The target is NEQ179.

Target sequence: MDINEIRRHVMEGKAVIGTNKTLKLLKLGQLSAVVLAKNVPDYIKEDIEYYAKLSNIPVIQVDLFNDELGAALKKRFKVSVVGILK

Starting nanobody, numbered sequentially along the chain: QVQLQESGGGLVQAGGSLRLSCAASGTSISRAHMGWYRQAPGKEREFVAAIYTNGFIYYADSVKGRFTISRDNAKNTVYLQMNSLKPEDTAVYYCAVSNSVIVSDGNWDYWGQGTQVTVSS

Here is the predicted structure of the unmutated complex.
Amino acid sequence: MDINEIRRHVMEGKAVIGTNKTLKLLKLGQLSAVVLAKNVPDYIKEDIEYYAKLSNIPVIQVDLFNDELGAALKKRFKVSVVGILK
Amino acid sequence: QVQLQESGGGLVQAGGSLRLSCAASGTSISRAHMGWYRQAPGKEREFVAAIYTNGFIYYADSVKGRFTISRDNAKNTVYLQMNSLKPEDTAVYYCAVSNSVIVSDGNWDYWGQGTQVTVSS
Repeated sequence: MDINEIRRHVMEGKAVIGTNKTLKLLKLGQLSAVVLAKNVPDYIKEDIEYYAKLSNIPVIQVDLFNDELGAALKKRFKVSVVGILK
Repeated sequence: QVQLQESGGGLVQAGGSLRLSCAASGTSISRAHMGWYRQAPGKEREFVAAIYTNGFIYYADSVKGRFTISRDNAKNTVYLQMNSLKPEDTAVYYCAVSNSVIVSDGNWDYWGQGTQVTVSS
């Protein structure tokens, strides 16, 4: 998956950032994909995996640490989890 | 048990087109993530395109607008239509499949043997 495409979704308001927002919308069936940083904590990865399986959506783990993912998305903070809106 | 067989590679002039096929056996592509990667001599294998179980599709920036990934569930086959080919597209193209919910870049469950694509100027 291309980081530029993820950034485009974020800039167009077609994505949510953060574990809590992503899990909430994932449980509500409002996401089409989830993106994870390389160093996302295991307990978050397991929660995301469980609910993504129930919703039959992909979880894509990029080869970027959360500081790198945050920078790539033009954010001034670390990003571990991104939810892509339907 | 899972096997992937790529075909459709060959020699083509710059600006030309090729369609790669990836026939799968031992798994159903309708319930799997499918991807294309490529590797030029002396370079690392790089992501090209993927199609996920829910129909989500992603492309590398270098191929976006020129390549199209698709699947035919009845034939259990994934395709890569490659248009406006450039010499930089010369590589061995690999098909990959994952049944896992989480797909890490470059870490797919099964890989094909690859098909050579050579683009001459």

All structures and binding changes here are computed predictions, and none has been measured.

## Mutant 1: CDR2 and CDR3

The starting nanobody is the first incumbent, the design to beat. Its Y52 packs on the target's P58 and I60, its Y58 on M1 and E5, and its Y59 grazes D2. Its V101 rests against the target's E49 and K53 and pairs backbones with V59. In which direction do Y52→N, Y58→H, Y59→W and V101→G push predicted binding?

Result: Sharply downward. No reliable bound structure emerges. Lost packing is a plausible cause, but the four mutations cannot be separated.

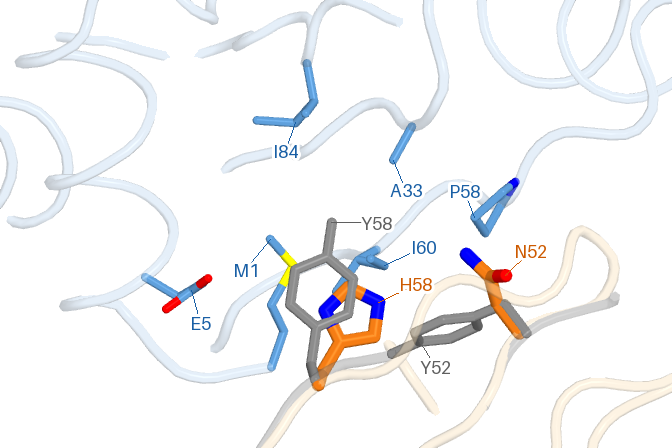
Y58→H and Y52→N overlaid on the incumbent's pose, with old side chains gray, new ones orange and target residues, including M1, E5, P58 and I60, blue. These views use one predicted model apiece and draw its polar contacts as dashes; the description keeps to bonds found in a majority of the models.

## Mutant 2: position 52

Y52→R replaces only the ring lying on the target's P58 and I60. What is the expected affinity change?

Result: A large decrease, with no convincing pose. Proline and isoleucine offer a nonpolar surface, which probably suits an aromatic ring better than a flexible, charged arginine.

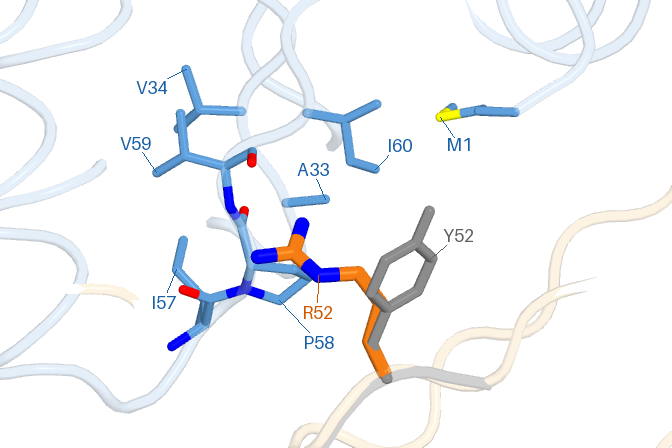
Y52→R overlaid on the incumbent's pose near the target's P58 and I60.

## Mutant 3: positions 54 and 103

The binder's N54 hydrogen-bonds to the backbone of the target's S32, while its V103 forms backbone hydrogen bonds with the target's V59 and Q61. Can I order N54→I with V103→Y without worrying about losing binding?

Result: No, predicted binding drops steeply, and the complex is too uncertain to inspect. Isoleucine cannot make asparagine's side-chain hydrogen bond, though the bulky tyrosine could also be responsible.

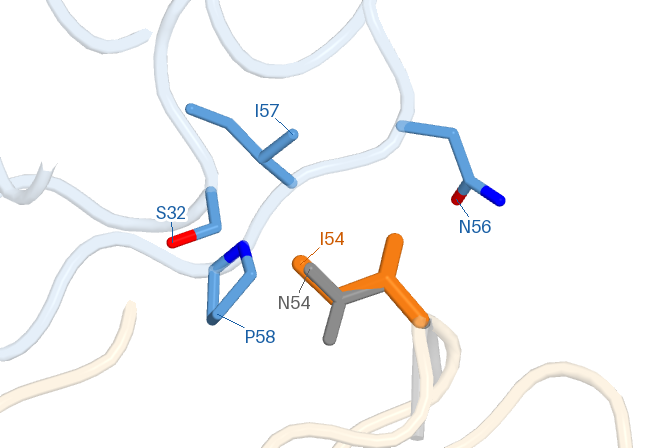
N54→I overlaid on the incumbent's pose beside the target's S32, N56 and P58.

## Mutant 4: position 53

The binder's T53 only brushes the target's N56. Does T53→Q tend to improve or spoil modelled binding?

Result: It seems to do neither, so the incumbent stays. Glutamine packs on the target's N56 and hydrogen-bonds to it, but that may be worth little where water can offer similar bonds.

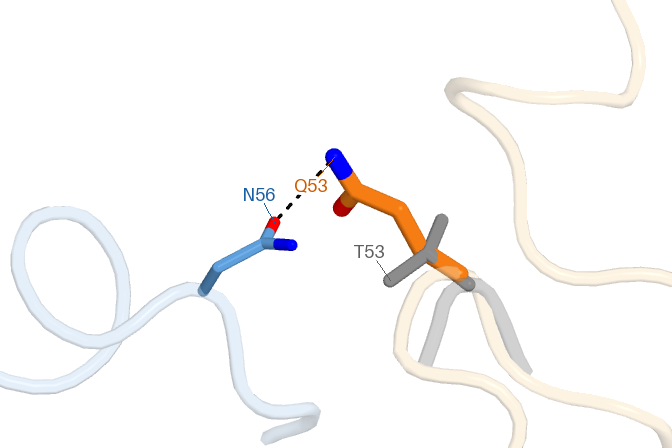
T53→Q beside the target's N56.

## Mutant 5: positions 52 and 104

Y52→V shrinks the side chain covering the target's P58 and I60, and S104→P replaces a serine in faint contact with the target's Q61. Which way does predicted binding move?

Result: Far downward, without a dependable pose. Valine may be too short to replace the ring, and proline may distort the CDR3 backbone next to the bonds made by the binder's V103.

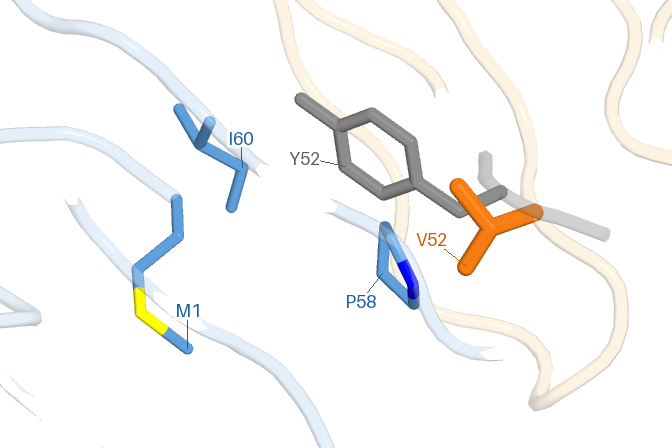
Y52→V near the target's M1, P58 and I60.

## Mutant 6: positions 54 and 101

The binder's N54 bonds to the target's S32 backbone, and its V101 contacts the target's E49, K53 and V59. What affinity change is expected from N54→H with V101→R?

Result: A large decrease, again with no trustworthy complex. Histidine may miss the hydrogen bond, or arginine may sit poorly beside the target's K53.

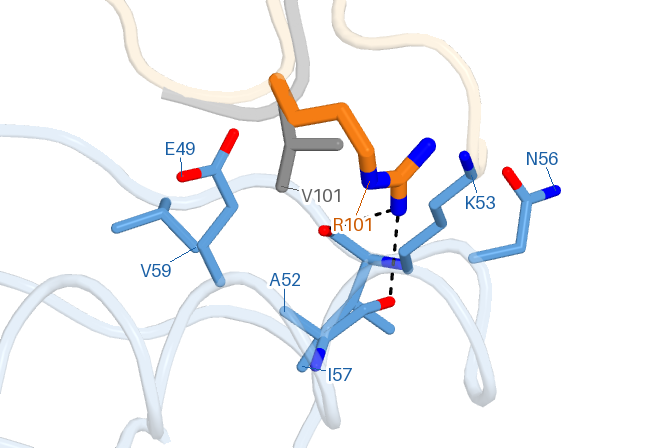
V101→R near the target's E49, A52, K53 and V59.

## Mutant 7: position 58

The binder's Y58 packs against the target's M1 and E5. Can I order Y58→E without risking binding?

Result: Yes, predicted binding improves greatly, and this mutant becomes the incumbent. Glutamate still packs on the target's M1 but no longer on E5. The binder's N54 now packs on the target's N56, and its K64 on E5. Removing the ring may let CDR2 settle better, although the contacts do not fully explain such a gain from an acid placed near acidic residues.

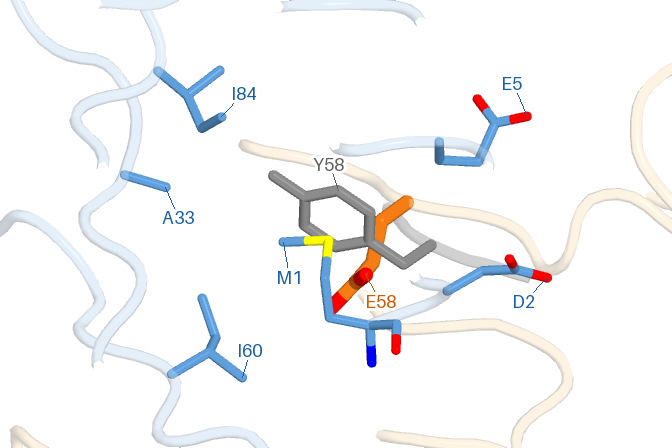
Y58→E near the target's M1, D2 and E5.

## Mutant 8: positions 53 and 58

In the new incumbent, T53 hydrogen-bonds to the target's N56 and E58 packs on M1. Do T53→S and E58→S tend to improve or spoil modelled binding?

Result: They improve it, and both carry forward. S53 keeps the bond to the target's N56, while S58 and the backbone of the binder's Y59 gain hydrogen bonds to the target's E5. The binder's D61 no longer sits close to that like charge, its K64 loses the salt bridge to it, and its V101 picks up the target's A52. A small hydroxyl plausibly suits E5 better than another acid does, though neither mutation is tested alone.

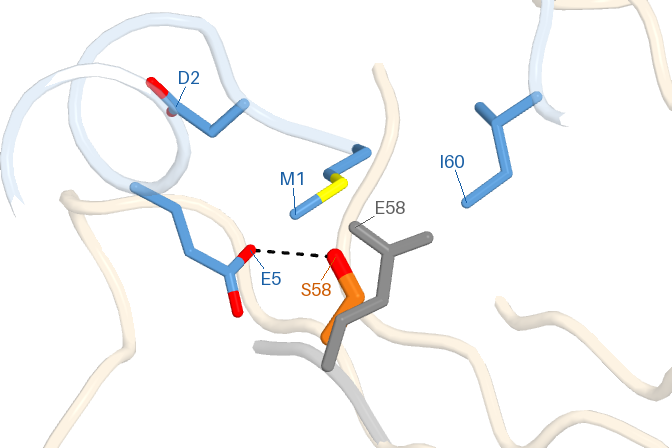
E58→S near the target's M1, D2 and E5.

## Mutant 9: both loops again

The binder's I57 grazes the target's E5, and S58 hydrogen-bonds to it. Its V103 pairs with the target's V59 and Q61, and S104 now bonds to Q61. Where do I57→S, S58→A, V103→I and S104→R push predicted binding?

Result: Downward, so none is kept. I103 preserves the backbone pairing, but A58 trades the bond to the target's E5 for packing on M1, and R104 lands near the target's positive K45. The binder's D61 also loses its backbone bond to D2. Lost bonds and repulsion could both contribute.

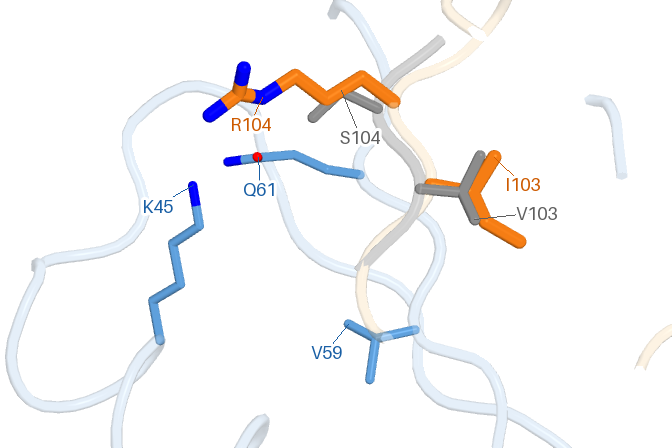
V103→I and S104→R near the target's K45, V59 and Q61.

## Mutant 10: positions 54, 59, 102 and 105

The binder's N54 contacts the target's S32 and P58, and its I102 packs on the target's K45, E49 and V59. Its Y59 and D105 bond through their backbones to the target's E5 and Q61, respectively. What is the expected affinity change for N54→D, Y59→F, I102→L and D105→L?

Result: A large decrease, with no credible pose. Aspartate lacks asparagine's hydrogen-bond donor, making it one suspect among four.

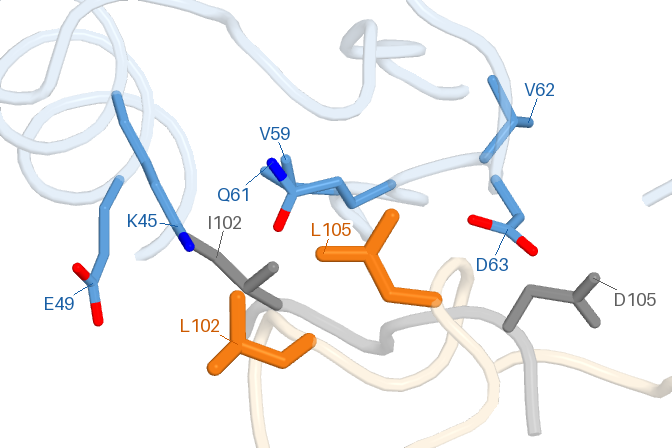
I102→L and D105→L overlaid on the incumbent's pose near the target's K45, E49, V59 and Q61.

## Mutant 11: along CDR3

The binder's S98, S100 and G106 make no lasting target contact, while S104 hydrogen-bonds to the target's Q61. Is it safe to order S98→T, S100→R, S104→T and G106→K?

Result: Yes, predicted binding improves, and all four enter the incumbent. The contacts do not explain why. T104 only skims the target's Q61, and the other three still have no steady partner. The binder's K64 gains packing on the target's R8, but D105 loses its backbone bond to Q61 and V101 leaves A52. A change in loop shape is one possibility.

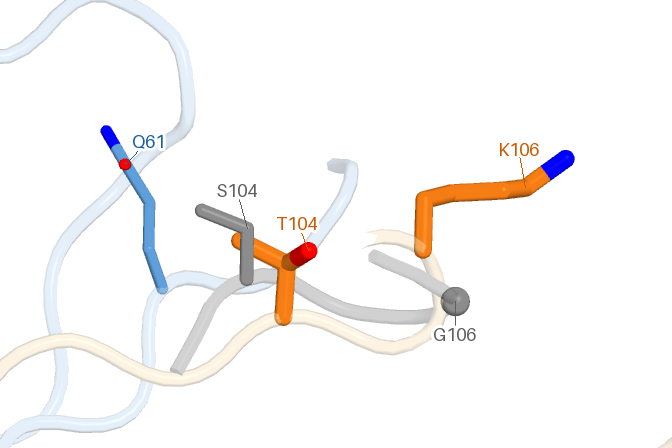
S104→T and G106→K with the target's Q61.

## Mutant 12: position 101

The binder's V101 packs on the target's E49 and K53 and pairs backbones with V59. Does V101→E tend to help or hurt modelled binding?

Result: Neither, and valine stays. Glutamate keeps those contacts and adds the target's A52. With one acidic and one basic neighbor, its charge may bring no net benefit.

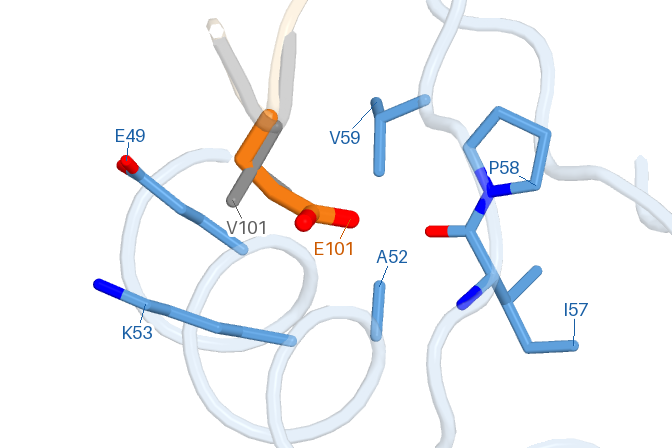
V101→E near the target's E49, A52, K53 and V59.

## Mutant 13: position 102

The binder's I102 nestles against the target's K45, E49 and V59. In which direction does I102→V push predicted binding?

Result: Essentially nowhere, so the incumbent stands. Valine reaches the same target residues, suggesting that isoleucine's extra carbon is dispensable.

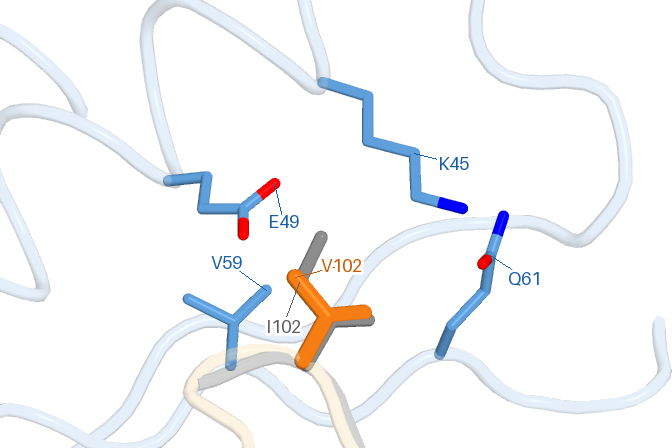
I102→V against the target's K45, E49 and V59.

## Mutant 14: back to position 53

The binder's S53 hydrogen-bonds to the target's N56. What affinity change is expected from S53→I?

Result: None to speak of, and serine stays. Isoleucine packs on the target's N56 instead of bonding to it. Together with the earlier glutamine, this suggests a position with little chemical preference.

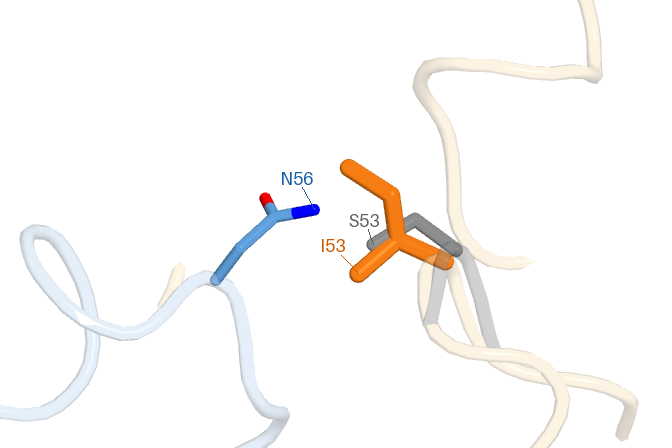
S53→I beside the target's N56.

## Mutant 15: position 103

The binder's V103 holds the target's V59 and Q61 through backbone hydrogen bonds. Can I order V103→Y without worrying about binding?

Result: No, predicted binding drops, and the mutation is discarded. Tyrosine keeps those bonds and adds packing on the target's V59 and I60. However, the binder's Y52 loses I60 and its N54 loses P58, so the new ring seems to compete with CDR2 for the same patch.

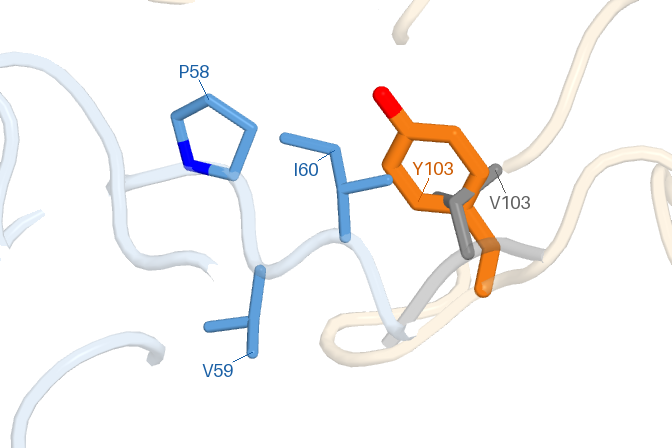
V103→Y near the target's P58, V59 and I60.

## Mutant 16: positions 57 to 59 and 104

The binder's S58 and the backbone of Y59 hydrogen-bond to the target's E5, which its I57 brushes. Its T104 lightly touches the target's Q61. Do I57→N, S58→R, Y59→A and T104→S improve or spoil modelled binding?

Result: They spoil it, and the incumbent holds. R58 packs on the target's M1 and I60 without forming a salt bridge to E5, and both hydrogen bonds to E5 disappear. The binder's F47 and N54 also lose packing, and its D61 sits near the target's like-charged D2. A shifted CDR2 may be the cause.

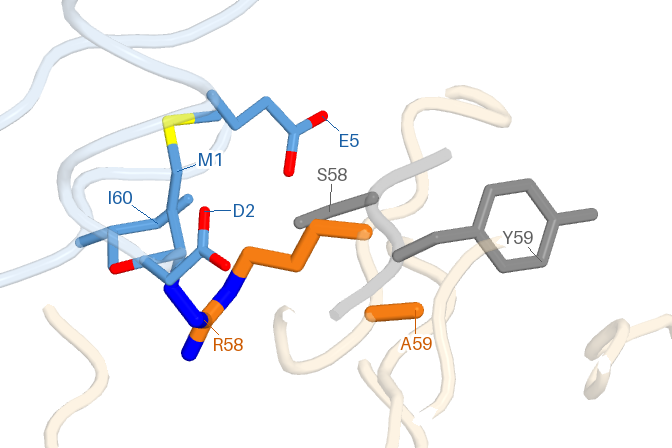
S58→R and Y59→A near the target's M1, D2, E5 and I60.

## Mutant 17: back to position 101

V101→P replaces the valine that packs on the target's E49 and K53 and bonds to the V59 backbone. Which way does predicted binding go?

Result: It stays put, as does the incumbent. Proline, which has no backbone NH, keeps only the packing on the target's E49. Its rigidity might offset the lost bond, or the bond may matter little.

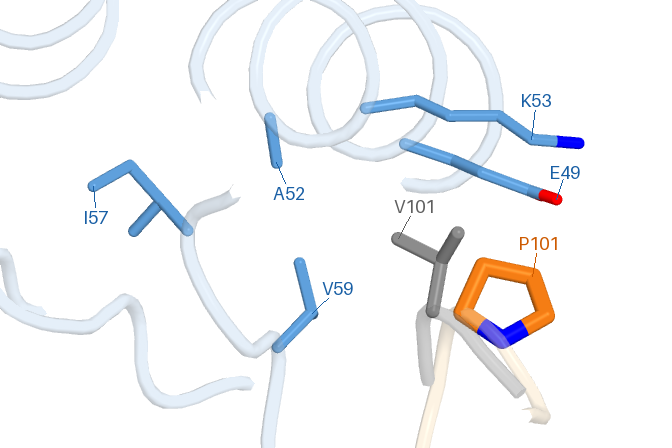
V101→P near the target's E49, K53 and V59.

## Mutant 18: positions 53, 56, 58 and 101

The binder's F56 packs on the target's M1, S32, A33, P58 and I84. Its S53 and S58 bond to the target's N56 and E5, respectively, and its V101 contacts E49, K53 and V59. What is the expected affinity change for S53→K, F56→Y, S58→K and V101→I?

Result: A decrease, so none carries forward. K53 and I101 on the binder preserve their predecessors' contacts. Y56 swaps the target's M1 for I60, K58 barely reaches E5, and the binder's N54 loses packing. The missing serine bond is a plausible cause, though not an isolated one.

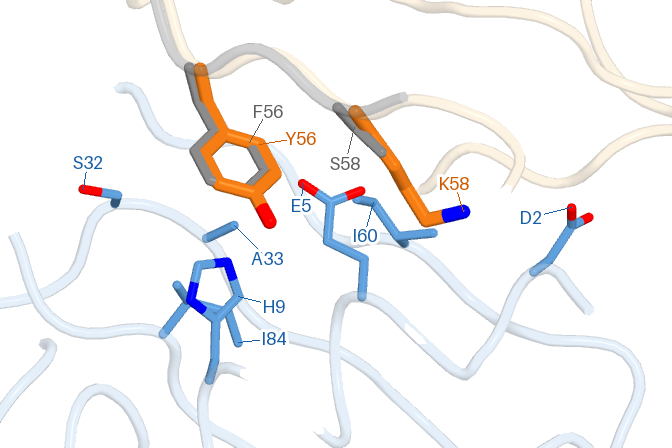
F56→Y and S58→K near the target's E5, S32, A33, I60 and I84.

## Mutant 19: within CDR3

The binder's T98 and N99 have no steady target partners. Its I102 packs on the target's K45, E49 and V59, and its V103 pairs with V59 and Q61. Can I order T98→S, N99→D, I102→V and V103→I without losing binding?

Result: Yes, predicted binding holds steady, leaving the incumbent in place. The packing and backbone pairing both survive, probably because valine and isoleucine are similarly branched.

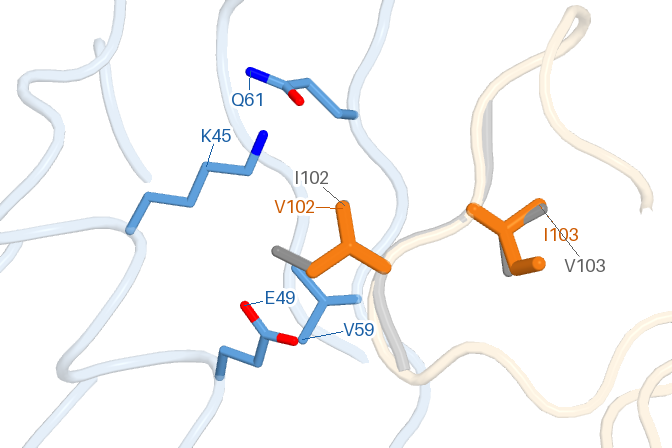
I102→V and V103→I near the target's K45, E49, V59 and Q61.

## The best design

Mutant 11 is the best overall, with a confidently modelled interface and far better predicted binding than the start. It carries T53→S, Y58→S, S98→T, S100→R, S104→T and G106→K.

Final sequence: QVQLQESGGGLVQAGGSLRLSCAASGTSISRAHMGWYRQAPGKEREFVAAIYSNGFISYADSVKGRFTISRDNAKNTVYLQMNSLKPEDTAVYYCAVTNRVIVTDKNWDYWGQGTQVTVSS

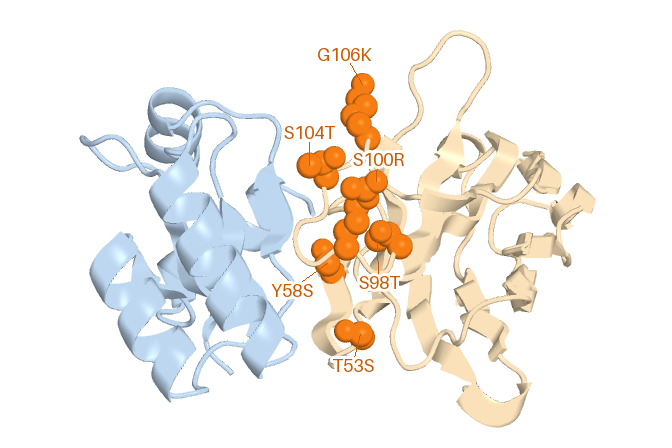
The final complex, with the target pale blue, the binder pale orange and side chains that differ from the start as orange spheres.

## What this target wants

The predictions favor aromatic cover for the target's nonpolar patch, with the binder's Y52 on P58 and I60 and its F56 across M1, A33, P58 and I84. They also favor keeping the binder's N54 bonded to the S32 backbone. Every mutant altering position 52 or 54 fares far worse, although only Y52→R is tested alone.

At binder position 58, the largest predicted gain comes from replacing tyrosine with glutamate, and the best design uses a serine that bonds to the target's E5. Mutants carrying alanine, arginine or lysine there do worse than their serine parents, always alongside other mutations.

In CDR3, the predictions favor backbone pairing with the target's V59 and Q61, with valine or isoleucine at binder positions 102 and 103. Position 53 tolerates varied side chains, and 101 accepts glutamate or proline. T98, R100, T104 and K106 help as a set, for reasons that remain unclear. Avoid a bulky ring at 103 and, more tentatively, arginine at 104 near the target's K45.